# Nanobody replacements against an archaeal LEA type 2 family protein

The target is an LEA type 2 family protein from Archaea, possibly one domain of it.

Target sequence: MITGFSILNVEGKIDSSDALARQRFPRLNINIDKVSTAGAKLDVEYTFEADYHDGETKDSKRIGHIKLNGVVEVTESKDETTKVLEKWNKDHVLPINLAEEIINGLNFRCSATGTLVAYSLGLIPPLVISTTKIQEGPQNK

Starting nanobody, numbered sequentially like the target: QVQLVESGGALVQPGGSLRLSCAASGFTVRDMFMRWYRQAPGKEREWVAGMYGSFNLLSYEDSVKGRFTISRDDARNTVYLQMNSLKPEDTAVYYCNVLDDEQYWGQGTQVTVSS

The two are predicted to dock like this:
Amino acid sequence: MITGFSILNVEGKIDSSDALARQRFPRLNINIDKVSTAGAKLDVEYTFEADYHDGETKDSKRIGHIKLNGVVEVTESKDETTKVLEKWNKDHVLPINLAEEIINGLNFRCSATGTLVAYSLGLIPPLVISTTKIQEGPQNK
Amino acid sequence: QVQLVESGGALVQPGGSLRLSCAASGFTVRDMFMRWYRQAPGKEREWVAGMYGSFNLLSYEDSVKGRFTISRDDARNTVYLQMNSLKPEDTAVYYCNVLDDEQYWGQGTQVTVSS
């Protein structure tokens, strides 16, 4: 069970102010930097990144970035935290359900902070807001 | 049937860059934990980087952080490893890997970093 999300460092930077008008929606990534345990707690250190470019190719100009660092705290039994760490050390993956919880929690939390940083710098908010659509089933003629 | 085919390995000078490709068939890379490993001569195979495709959740071995970037192209069902600032200690056969109920490996691609 995830028992905490923290943001410990907030960074936003413009690398090219003359390219701001050409900015595109940023590329969003979450990095797992380290996994460690203390008793019944598992700490997952992370970096949330939003990278802004003026195009979609690798030759496009970097405009700026937003970077948030922090820790996700997971509390389980000591046996379960040990198993998660062992799987991480052996296979370098987290259990799928835990990975989903981490991503969903970080996207919510880091998108909010990232939006504040983005507005301060004139960057596109690192957030996709989906709308719910209600559709009938397929219609055949 | 699962198949992974690595390519892009080459001889490069220290400080150089390479992009490795891993073309996958028999599954969708977007749905899986995709990993890169490497094996230097006389050493055990070691983990380098990982990606859970559907979530863009990434991880890197400490010695490659900031130099290597894992990515994917869903349209080509291909995973990449961009390797920058290459060092002689990066010399190895690089393997693509997918973890499901079992592990599946490619044949590997040789990267040699030497002056």
């Amino acid at each position: 069970m995830i028992t905490g999300f923290s943001i410990l460092n907030v960074e936003g930077k413009i690398d090219s102010s003359d390219a701001l008008a050409r900015q595109r929606f940023p590329r969003l990534n979450i990095n797992i930097d380290k996994v460690s345990t203390a008793g019944a707690k598992l700490d997952v250190e992370y970096t949330f990144e939003a990278d802004y470019h003026d195009g979609e190719t690798k030759d496009s100009k970097r405009i700026g970035h937003i970077k948030l660092n922090g820790v996700v705290e997971v509390t389980e039994s000591k046996d379960e935290t040990t198993k998660v760490l062992e799987k991480w050390n052996k296979d370098h993956v987290l259990p799928i359900n835990l990975a989903e919880e981490i991503i969903n929690g970080l996207n919510f939390r880091c998108s909010a902070t990232g939006t504040l940083v983005a507005y301060s710098l004139g960057l596109i908010p690192p957030l996709v807001i989906s709308t719910t659509k209600i559709q009938e089933g397929p219609q055949n003629k | 049937q699962v198949q992974l085919v690595e390519s892009g390995g080459a001889l490069v000078q220290p400080g150089g860059s390479l992009r490795l490709s891993c073309a996958a068939s028999g599954f969708t890379v977007r749905d899986m934990f995709m990993r890169w490993y490497r094996q230097a001569p006389g050493k055990e195979r070691e983990w380098v980087a990982g990606m859970y495709g559907s979530f863009n959740l990434l991880s890197y071995e400490d010695s490659v952080k900031g130099r290597f970037t894992i990515s994917r192209d869903d349209a080509r069902n291909t995973v990449y490893l961009q390797m920058n600032s290459l060092k002689p200690e990066d010399t190895a056969v690089y393997y693509c890997n997918v973890l499901d109920d079992e592990q599946y490996w490619g044949q590997g691609t040789q990267v040699t970093v030497s002056s």

All structures and outcomes here come from computation, not from experiment.

## 1. Threonine 28 to arginine, leucine 57 to tyrosine

Binder Thr28, in CDR1, has no steady target contact, while Leu57, in CDR2, rests against target Ile30, Ile32 and Ile103. The replacements leave the predicted hold on the target far looser than at the start.

No reliable binding arrangement emerges, so contacts cannot show which replacement is responsible. The starting design remains the running best.

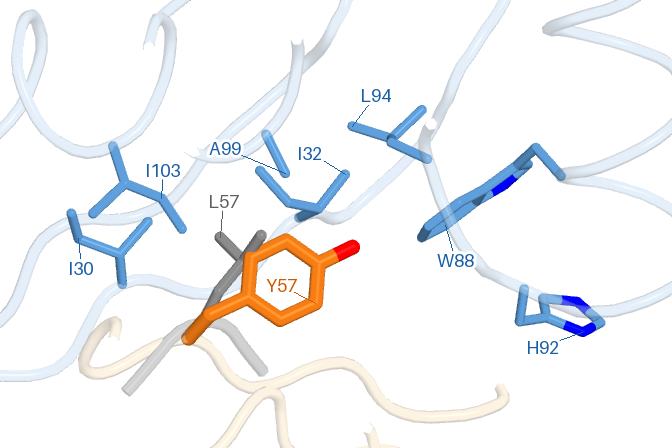
Leucine 57 to tyrosine near target Ile30, Ile32 and Ile103, with the old side chain gray, the new one orange and target residues blue. Only one of the repeated predictions is pictured each time, with dashes for its possible hydrogen bonds; only those that persist from model to model count as bonds in the text.

## 2. Phenylalanine 33 to isoleucine, leucine 58 to asparagine

Binder Phe33, in CDR1, touches target Val93 and Ile96. Binder Leu58, in CDR2, lies against target Asn29 and Asn31 and pairs backbone to backbone with Ile30 and Ile32. Built into the running best, the replacements tighten predicted binding, and both are kept.

Ile33 retains the same partners. Asn58 preserves the backbone pairing and hydrogen-bonds to target Asn31, so a polar side chain may suit this spot. Binder Tyr52 also gains contacts, including a hydrogen bond to the target's Leu94 backbone. Neither replacement can be credited alone.

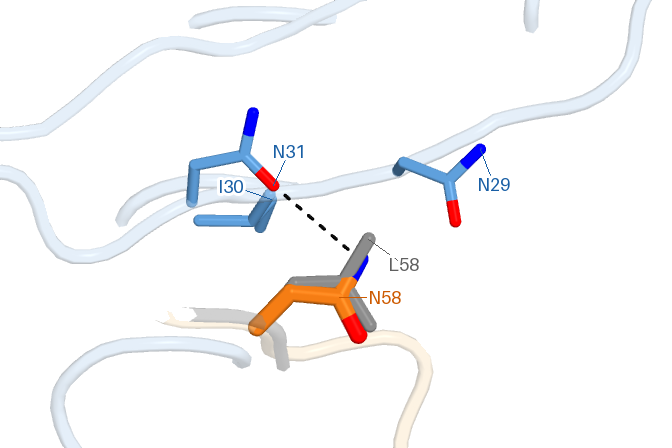
Leucine 58 to asparagine beside target Asn29, Ile30 and Asn31.

## 3. Tyrosine 52 to glutamine, leucine 57 to phenylalanine

Binder Tyr52, in CDR2, touches target Val93, Ile96 and Ala99 and bonds to the Leu94 backbone. Binder Leu57 meets target Ile30, Ile32 and Ala99. Following these replacements, the complex shows improved computed binding, and both carry forward.

The binder shifts. Gln52 keeps target Val93 and the Leu94 bond, while Phe57 adds target Leu94, Ile102 and Ile103. The larger ring plausibly fills this hydrophobic space between strand and helix better.

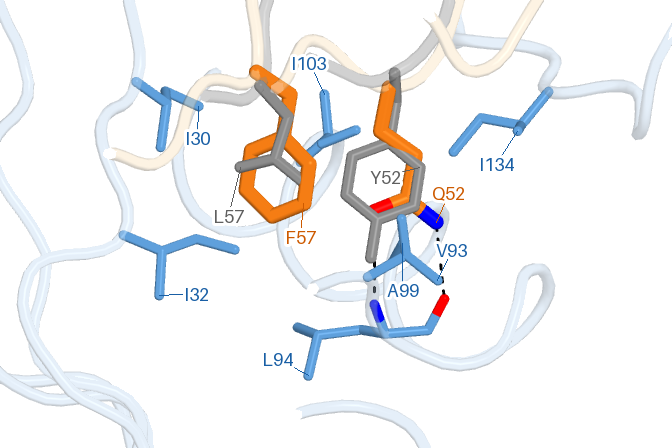
Leucine 57 to phenylalanine and tyrosine 52 to glutamine, with target Ile32, Val93, Leu94 and Ile103.

## 4. Phenylalanine 55 to leucine, phenylalanine 57 to tyrosine, asparagine 58 to lysine

Binder Phe55, in CDR2, touches target Leu28, Asn29, Ile30, Ile103 and Asn107. Binder Phe57 fills the hydrophobic space, and Asn58 bonds to target Asn29 and Asn31. This variant is predicted to engage the target more strongly than the running best, and takes its place.

The binder shifts again, setting Leu55 against target helix residues Ile96, Ala99 and Glu100. Tyr57 hydrogen-bonds to the target's Leu94 backbone as binder Gln52 lets go, and Lys58 lies along target Asn29. Tyrosine may help by combining hydrophobic packing with a polar anchor, although this variant does not isolate it.

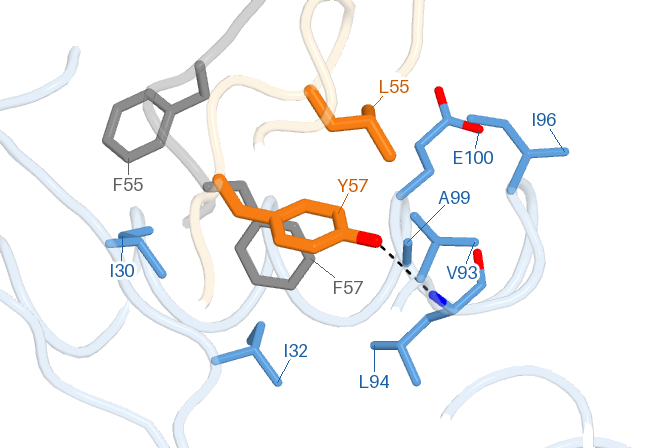
Phenylalanine 57 to tyrosine and phenylalanine 55 to leucine, with target Leu94, Ile96, Ala99 and Glu100.

## 5. Glutamine 52 to methionine, leucine 99 to arginine

Binder Gln52 only grazes target Ile96, and binder Leu99, in CDR3, leans on target Asp91. Once the replacements are made, the modelled interaction is severely undermined, and both are dropped.

The binder has no dependable placement. Arginine near an aspartate might suggest a salt bridge, but nothing here supports one, and either replacement could cause the loss.

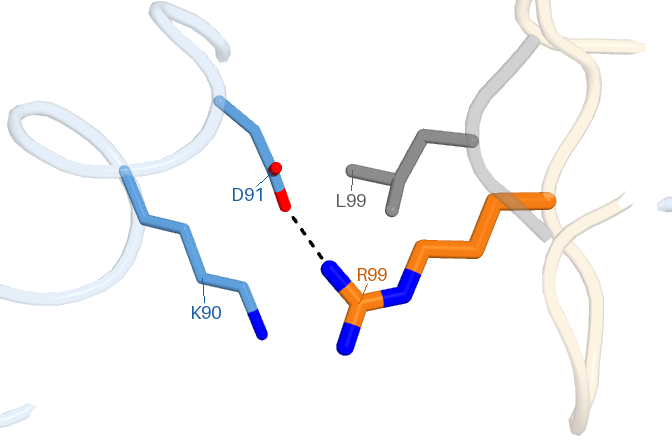
Leucine 99 to arginine near target Lys90 and Asp91.

## 6. Arginine 35 to leucine, tyrosine 57 to alanine

Binder Arg35, in CDR1, hydrogen-bonds to the target's Asp91 backbone. Binder Tyr57 bonds to target Leu94 and touches Ile30, Ile32 and Ile103. Predicted affinity after these replacements is greatly reduced, so the running best stands.

The complex cannot be modelled with confidence. Neither new side chain can hydrogen-bond, and alanine would leave the ring's space empty, so the binder probably loses both anchors.

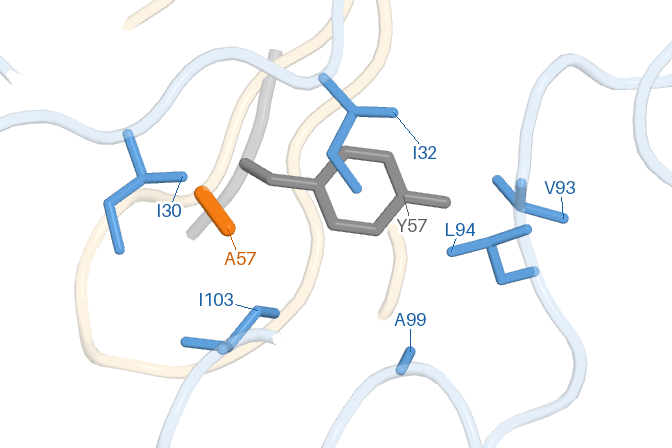
Tyrosine 57 to alanine among target Ile30, Ile32, Leu94 and Ile103.

## 7. Tyrosine 57 to isoleucine, lysine 58 to glutamine

Binder Tyr57 reaches from target Ile30 to the Leu94 backbone, and binder Lys58 touches target Asn29. The replacements leave the expected hold looser than in the running best, and neither is kept.

Ile57 contacts target Ile32, Ala99 and Ile103, and Gln58 repeats lysine's contacts. Binder Gln52 takes over the Leu94 bond, and binder Arg35 gains a salt bridge with target Asp91. These gains apparently fail to offset the missing tyrosine, though position 58 may also contribute.

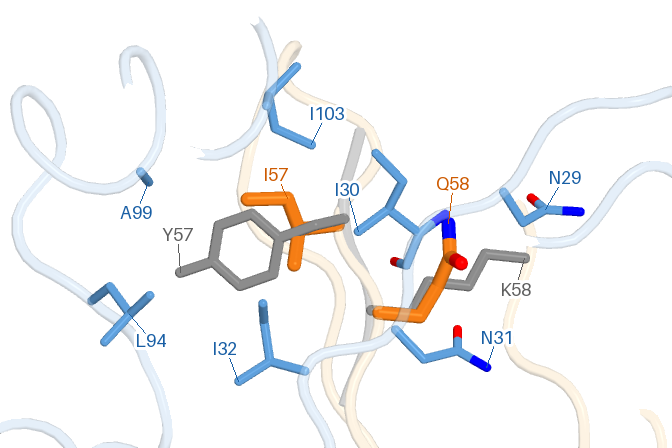
Tyrosine 57 to isoleucine and lysine 58 to glutamine, with target Asn29, Ile32, Leu94 and Ile103.

## 8. Arginine 35 to lysine, leucine 55 to serine

Binder Arg35 bonds to the target's Asp91 backbone, and binder Leu55 covers target Ile96, Ala99 and Glu100. Introduced into the running best, the pair greatly loosens predicted binding and is discarded.

No trustworthy complex results. Lysine keeps the charge but lacks arginine's reach and bonding geometry, while serine gives up hydrophobic surface. Either could matter.

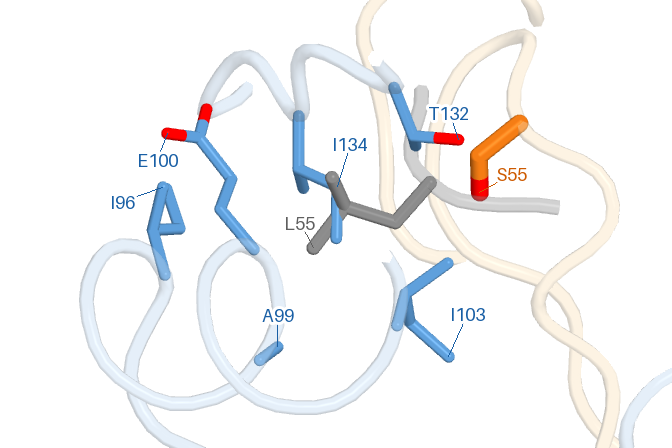
Leucine 55 to serine near target Ile96, Ala99, Glu100 and Ile103.

## 9. Tyrosine 57 to methionine, lysine 58 to serine

Binder Tyr57 bonds to target Leu94 from the hydrophobic space, and binder Lys58 rests on target Asn29. Following the replacements, the complex shows impaired computed binding, leaving the running best unchanged.

Met57 touches target Ile32, Ala99 and Ile103 without the Leu94 bond. Ser58 hydrogen-bonds to target Asn29 and Asn31, but such bonds may be worth less than the contacts surrendered.

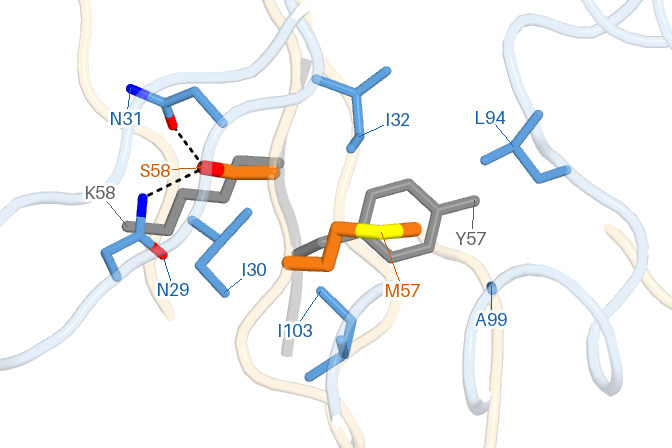
Tyrosine 57 to methionine and lysine 58 to serine, with target Asn29, Asn31, Ile32 and Leu94.

## 10. Asparagine 56 to glycine

Binder Asn56, in CDR2, only brushes target Ile30. The glycine variant is predicted to engage the target more strongly and becomes the running best.

Gly56 makes the same marginal contact, so contacts do not explain the gain. Glycine's backbone freedom may ease the loop between binder Leu55 and Tyr57.

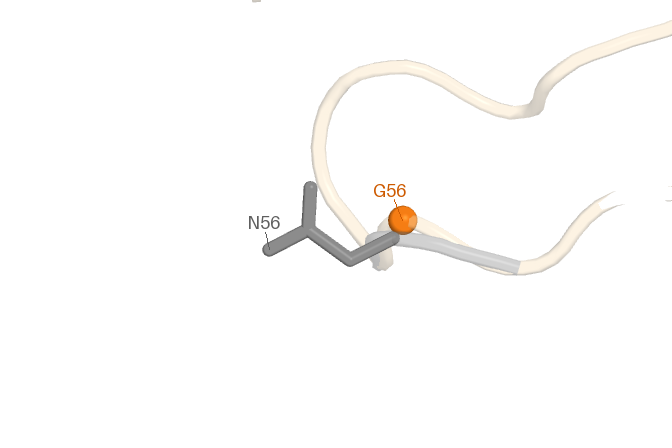
Asparagine 56 to glycine, with no target residue close enough to draw.

## 11. Arginine 35 to isoleucine, leucine 55 to isoleucine, serine 59 to tyrosine

Binder Arg35 bonds to target Asp91, binder Leu55 lies on the target helix, and Ser59, in CDR2, touches target Trp88. Once the replacements are made, the predicted interaction is greatly weakened, and none is retained.

The binder's position becomes uncertain. A lost hydrogen bond, altered branching at 55 or crowding at 59 could each be responsible.

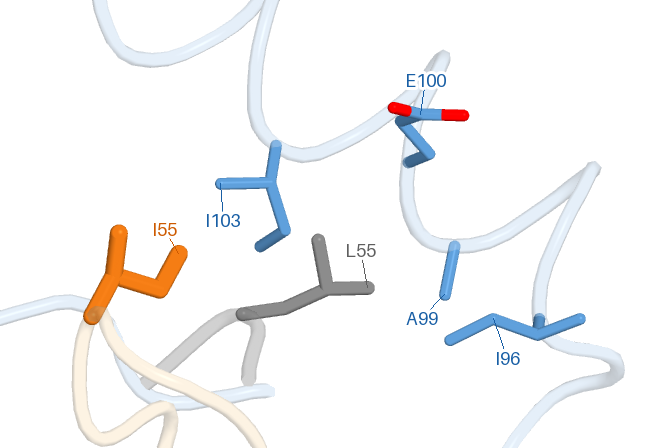
Leucine 55 to isoleucine, laid onto the earlier design's pose, near target Ile96, Ala99 and Glu100.

## 12. Isoleucine 33 to tyrosine, leucine 55 to histidine, tyrosine 57 to leucine

Binder Ile33 touches target Val93, and binder Leu55 covers target Ile96, Ala99 and Glu100. Binder Tyr57 now meets target Ile32, Ala99 and Ile103 while bonding to Leu94. Computed affinity after these replacements is much reduced, and the running best stays.

The binder shifts, with Tyr33 and Gln52 bonding to the target's Leu94 backbone. His55 touches only target Ile103, and Leu57 makes purely hydrophobic contacts. Bonds to Leu94 from elsewhere seem unable to make up for the changes at 55 and 57.

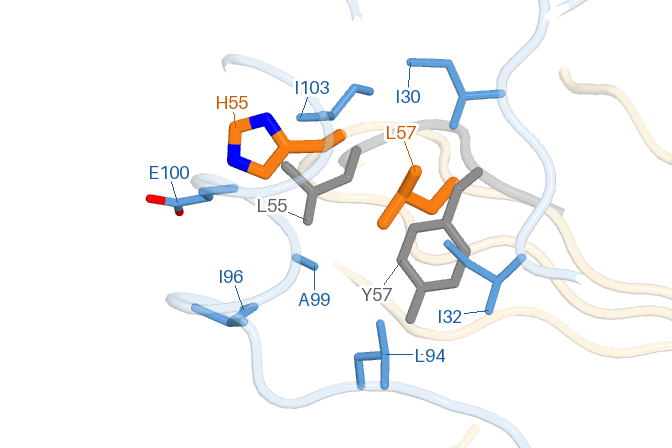
Tyrosine 57 to leucine and leucine 55 to histidine, with target Ile32, Leu94, Ile96 and Ile103.

## 13. Lysine 58 to serine

Binder Lys58 lies along target Asn29 and pairs with the backbone of Ile30 and Ile32. Serine leaves the predicted hold looser than in the running best, so lysine stays.

The backbone pairing survives, but the Asn29 contact disappears. Lysine's long side chain probably supplies packing that serine cannot.

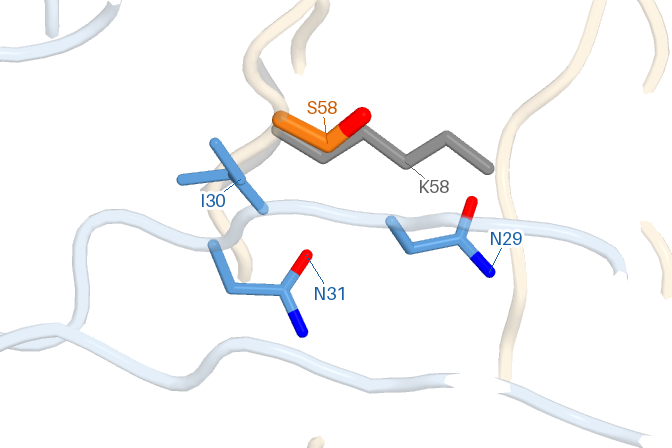
Lysine 58 to serine beside target Asn29, Ile30 and Asn31.

## 14. Tyrosine 57 to phenylalanine

Binder Tyr57 touches target Ile32, Ala99 and Ile103 and bonds to the Leu94 backbone. Placed in the running best, phenylalanine greatly loosens modelled binding and is not adopted.

Phe57 contacts target Ile30, Ile32, Trp88, Leu94 and Ile103, but the Leu94 bond passes to binder Gln52, and binder Leu55 loses target Ile96. Only a hydroxyl is removed, which suggests that it both anchors the ring and positions the loop.

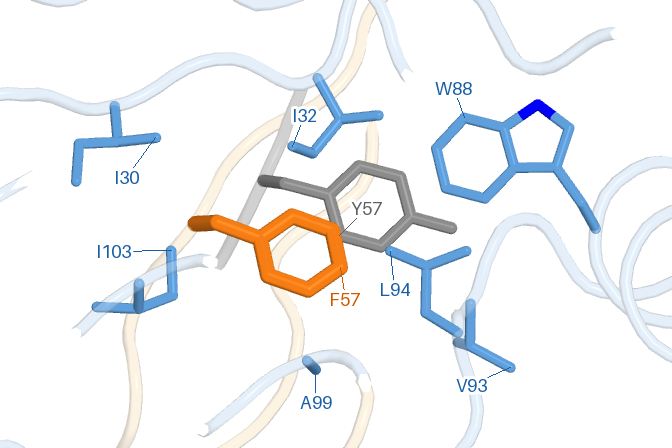
Tyrosine 57 to phenylalanine among target Ile30, Ile32, Trp88 and Leu94.

## 15. Tyrosine 57 to leucine

Binder Tyr57 again starts against target Ile32, Ala99 and Ile103, bonded to Leu94. Following the replacement, the complex shows severely impaired predicted binding, and tyrosine stays.

Leu57 keeps those hydrophobic partners and adds target Ile30. As with phenylalanine, binder Gln52 picks up the Leu94 bond and binder Leu55 leaves target Ile96. Hydrophobic packing alone appears unable to match tyrosine.

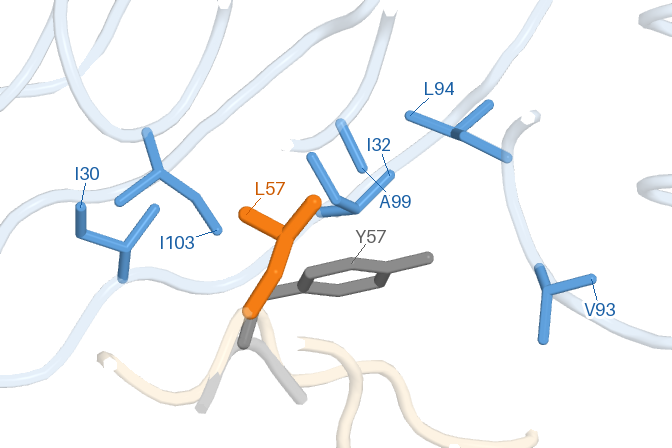
Tyrosine 57 to leucine among target Ile30, Ile32, Ala99 and Ile103.

## The overall best design

Variant 10 is the overall best, with far better predicted binding than the start and a confidently modelled interface. It carries Ile33, Gln52, Leu55, Gly56, Tyr57 and Lys58.

Final sequence: QVQLVESGGALVQPGGSLRLSCAASGFTVRDMIMRWYRQAPGKEREWVAGMQGSLGYKSYEDSVKGRFTISRDDARNTVYLQMNSLKPEDTAVYYCNVLDDEQYWGQGTQVTVSS

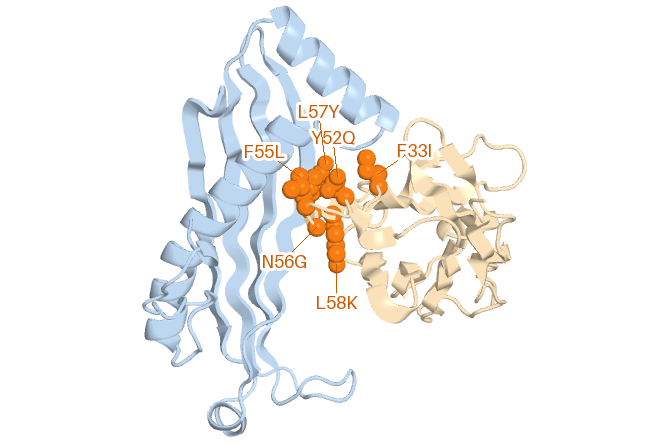
The final complex, with the target pale blue, the binder pale orange and side chains that differ from the start as orange spheres.

## What this target wants from a binder

The predictions favor a CDR2 that pairs with the target strand at Ile30 and Ile32 while covering the neighboring helix. Binder position 57 does best with tyrosine, which packs between strand and helix and bonds to the target's Leu94 backbone. Context may matter, since tyrosine fares poorly alongside Arg28 in the starting design.

They also favor a long side chain such as lysine at binder position 58 and glycine at 56. Leucine at 55, isoleucine at 33 and arginine at 35 appear suited to target Ile96, Val93 and the Asp91 backbone respectively, though none is tested alone.

The predictions argue against losing the hydroxyl at 57 or shortening 58 to serine. More tentatively, they disfavor replacing binder Arg35, making 55 polar, or trading established anchors for extra hydrogen bonds elsewhere.